Engineer: The target is a fasciclin domain-containing protein from Nonomuraea, possibly just one domain of it: MADQQVVAAMAGIPELSTFVSAINQASYAATFDTSRDITVFAPVNDAFDKLPEGRLDKWLGDREALISLLGYHVVQGRKTPADLADAKLTTRQTGTITAKTTDDTITLNGEAEVTCPDIRTANATVYLIDTVLDPPS

The starting binder is a nanobody, numbered sequentially along its chain: QVQLVESGGGLVRPGGSLRLSCAASGSISSLYAMGWYRQAPGKQRELVARILSSGTIYYADSVKGRFTISRDNAKNAVYLQMNSLKPEDTAVYYCNALILRRGLTDYWGQGTQVTVSS

Where does it sit?

Analyst: On a mostly helical face that includes target S17, T18, S21, Q25, D57 and L60. All structures and outcomes here are computed, not measured.

Engineer: The first trial is Y32V, in the binder's CDR1. The tyrosine hydrogen-bonds to target D57 and rests against L60. Would dropping this swap mean missing a better binder?

Analyst: No, predicted binding declines. The variant has no reliable pose, but valine is short and nonpolar, so it probably forfeits the bond to D57.

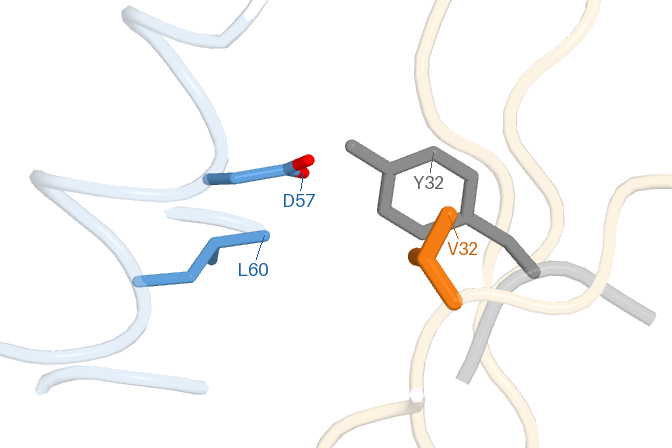
Y32V near target D57 and L60, with the old side chain gray, the new one orange and target residues blue. Only one of the repeated predictions is pictured each time, with dashes for its possible hydrogen bonds; only those that persist from model to model count as bonds in the text.

Engineer: Binder G103, in CDR3, only grazes target S17, T18 and N45. Does G103Y gain or lose affinity?

Analyst: It loses predicted affinity, and its placement is uncertain. The loop may need glycine's flexibility, or lack room for a ring.

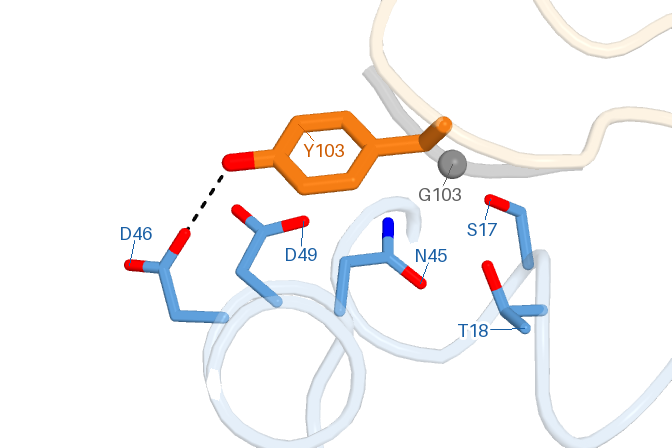
G103Y with target S17, T18, N45, D46 and D49.

Engineer: Next come L98I and L104F together, in CDR3. L98 lies against target Q25, while L104 touches T18 and hydrogen-bonds through its backbone to S17, T18 and S21. How would you classify the pair?

Analyst: Affinity-reducing, as modelled, with no dependable pose. Both swaps keep hydrophobic character but alter shape, and this trial cannot separate them.

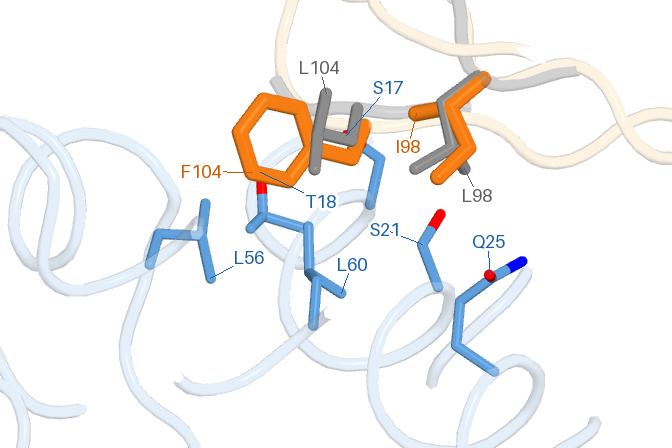
L98I and L104F laid onto the earlier pose, with target residues including T18, Q25 and L60.

Engineer: Should I expect Y32H with L52Y to change binding? Y32 contacts target D57 and L60, and L52, in CDR2, leans on D57.

Analyst: Yes, for the worse, the prediction says, though the geometry is unresolved. Histidine may fall short of D57, or the new tyrosine may crowd it.

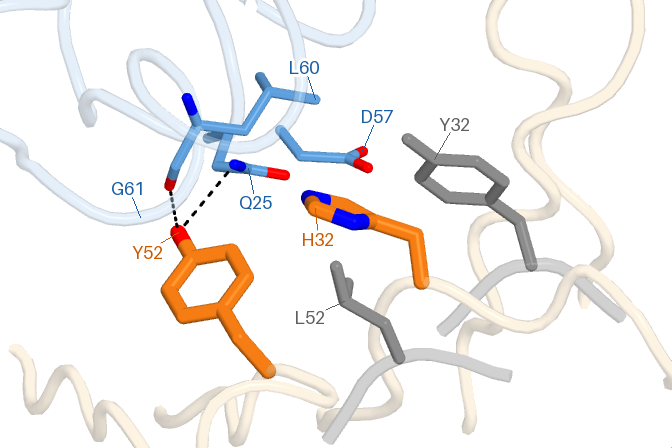
Y32H and L52Y with target Q25, D57, L60 and G61.

Engineer: Binder T56, in CDR2, makes no lasting contact with the target. Would I miss anything by dropping T56S?

Analyst: Yes, keep it. It is predicted to bind better and becomes the running best. Serine makes no lasting contact either, so the contacts don't explain the gain.

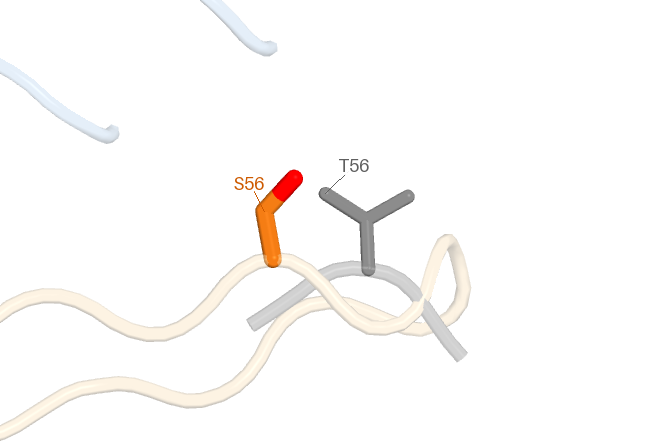
T56S, with no target residue close enough to be drawn.

Engineer: On that background, take L98I alone, where leucine meets target Q25. Is affinity gained or lost?

Analyst: Lost, by a large predicted margin, and no trustworthy pose emerges. Isoleucine branches closer to the backbone, which may spoil the fit against Q25.

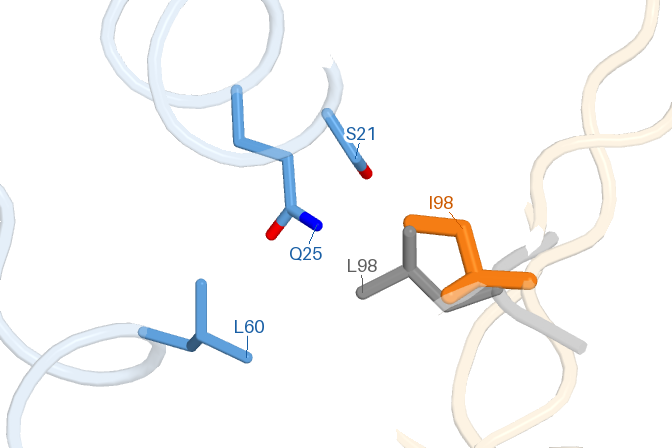
L98I with target S21, Q25 and L60.

Engineer: Binder L104 now nestles against target T18 and L56, its backbone bonded to S17, T18 and S21. How does L104T classify?

Analyst: As strongly affinity-reducing in the prediction. Its contacts can't be read, but a shorter, more polar side chain probably covers that hydrophobic patch poorly.

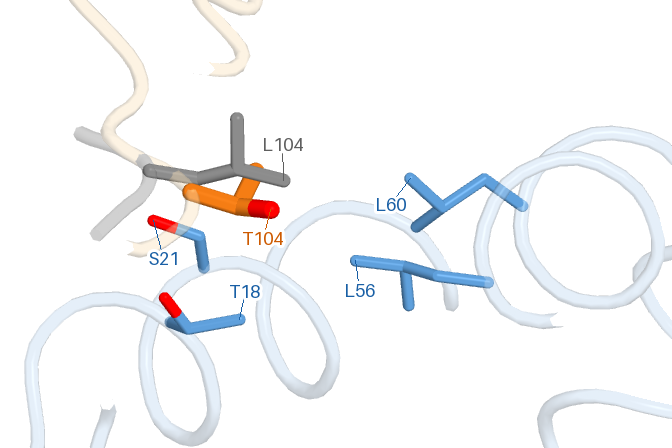
L104T with target T18, S21, L56 and L60.

Engineer: Binder Y58, in CDR2, sits against target G61, and N96, in CDR3, hydrogen-bonds to Q25. Does Y58H with N96H leave binding intact?

Analyst: No, computed binding is far worse, with no settled pose. A bulkier residue at 96 could disrupt the bond to Q25, but either swap may be responsible.

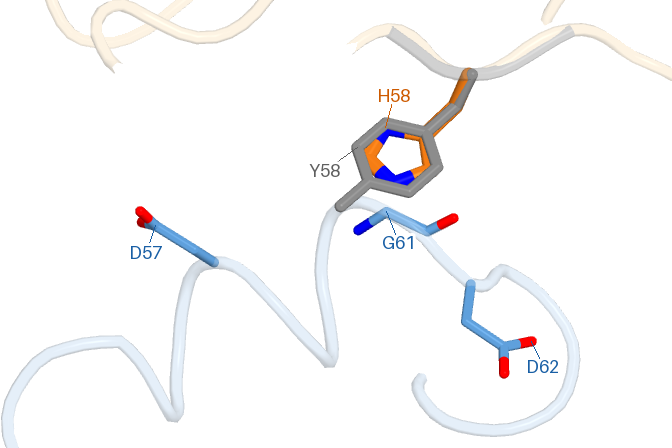
Y58H laid onto the earlier pose, with target D57, G61 and D62.

Engineer: Y32K replaces the tyrosine that bonds to target D57 and touches L60. Can I leave it off the panel?

Analyst: Keep it; predicted binding improves, making this the running best. Lysine forms a salt bridge with D57, which likely outweighs the lost L60 contact. Reach and positive charge seem to offer what valine and histidine don't. Elsewhere, binder Y37 trades its packing and backbone-directed bond from target Q25 to N24, Y58 meets target R63, and binder R45 loses its bond to S27.

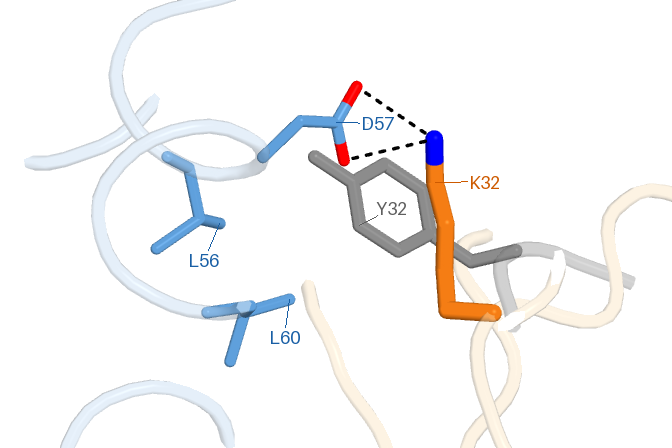
Y32K with target L56, D57 and L60.

Engineer: Now Y58D with D106Y. Y58 lies against target R63, and D106, in CDR3, hydrogen-bonds to S21 and N24. Gain or loss?

Analyst: A large predicted loss, with no credible placement. Tyrosine may not fit where aspartate makes those bonds, though the pair alone can't establish that.

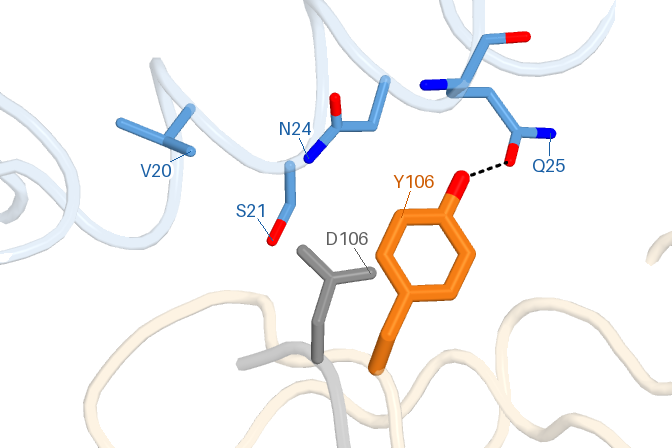
D106Y with target V20, S21, N24 and Q25.

Engineer: How would you classify Y58D with L100E? Y58 touches target R63, while L100, in CDR3, has no consistent contact.

Analyst: Strongly affinity-enhancing, as computed, and both swaps join the running best. D58 rests against R63, and E100 has no consistent contact. Binder L47 and R50 now also meet R63, and R50 gains a hydrogen bond to Q25. A smaller, negative side chain may suit the arginine, but no salt bridge appears, and neither swap can take sole credit.

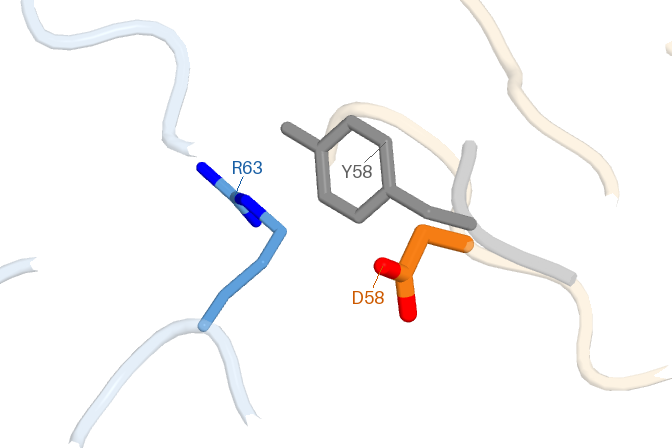
Y58D with target R63.

Engineer: Binder L104 now covers target T18, L56 and L60, with backbone bonds to S17 and T18. Should L104I leave binding intact?

Analyst: Expect a change for the worse. Isoleucine keeps the backbone bonds and touches T18 and L56, but no longer L60. Binder D106 also loses its bond to Q25, while binder Q44 picks up target T34. Leucine's shape seems to span the patch better.

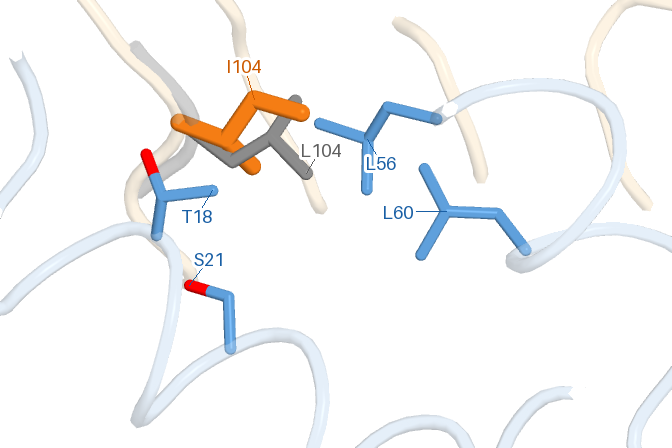
L104I with target T18, S21, L56 and L60.

Engineer: What about D106Y alone? The aspartate hydrogen-bonds to target S21, N24 and Q25. Would skipping it cost me a better binder?

Analyst: No, drop it; predicted binding falls steeply and the pose becomes uncertain. A compact carboxylate can accept several hydrogen bonds, which tyrosine probably cannot match. This swap could account for the earlier loss alongside Y58D.

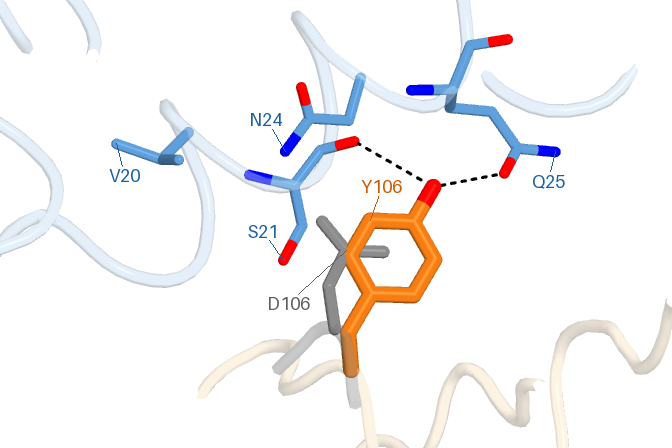
D106Y with target V20, S21, N24 and Q25.

Engineer: Binder R50, in CDR2, bonds to target Q25 and the L60 backbone, and touches R63. L104 holds S17, T18, L56 and L60. Does R50A with L104P gain or lose affinity?

Analyst: It loses heavily in the prediction, with no reliable geometry. Alanine cannot make arginine's side-chain bonds, and proline constrains the backbone and removes its amide hydrogen. Either could be enough.

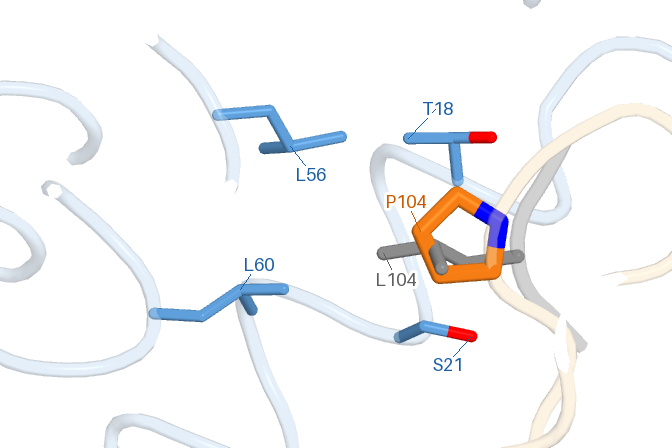
L104P laid onto the earlier pose, with target T18, S21, L56 and L60.

Engineer: Classify D58G with L98P. Binder D58 touches target R63, and L98 lies against Q25 and L60.

Analyst: Sharply affinity-reducing, as modelled, with placement unresolved. Glycine removes the side chain beside R63, and proline may distort the start of CDR3. Their shares are unknown.

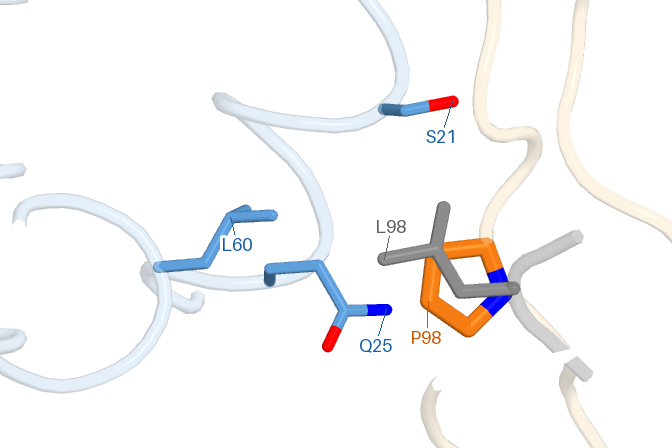
L98P laid onto the earlier pose, with target S21, Q25 and L60.

Engineer: Which design comes out best overall?

Analyst: The one carrying Y32K, T56S, Y58D and L100E: QVQLVESGGGLVRPGGSLRLSCAASGSISSLKAMGWYRQAPGKQRELVARILSSGSIDYADSVKGRFTISRDNAKNAVYLQMNSLKPEDTAVYYCNALIERRGLTDYWGQGTQVTVSS

It is predicted to bind far better than the start, with a confidently modelled interface.

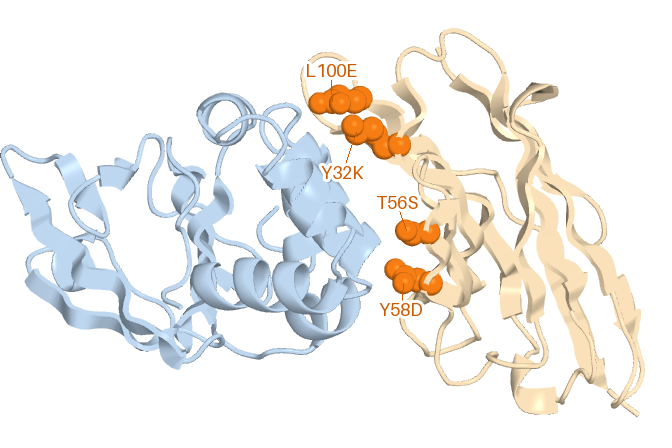
The final complex, target pale blue and binder pale orange, with side chains that differ from the start as orange spheres.

Engineer: So what does this target want from a binder?

Analyst: The predictions favor a long, positive side chain at binder 32 facing target D57, leucine at 98 against Q25 and L60, and leucine at 104 across T18, L56 and L60, its backbone bonded to S17 and T18. They favor aspartate at 106 for S21, N24 and Q25.

Binder R50 and N96 also bond to Q25, though their swaps appear only in pairs, and framework Y37 and W108 rest on N24. D58 beside target R63 and E100 are favored together, and serine at 56 helps for unclear reasons.

The predictions argue against valine at 32, tyrosine at 103 or 106, and replacing either interface leucine, even with isoleucine.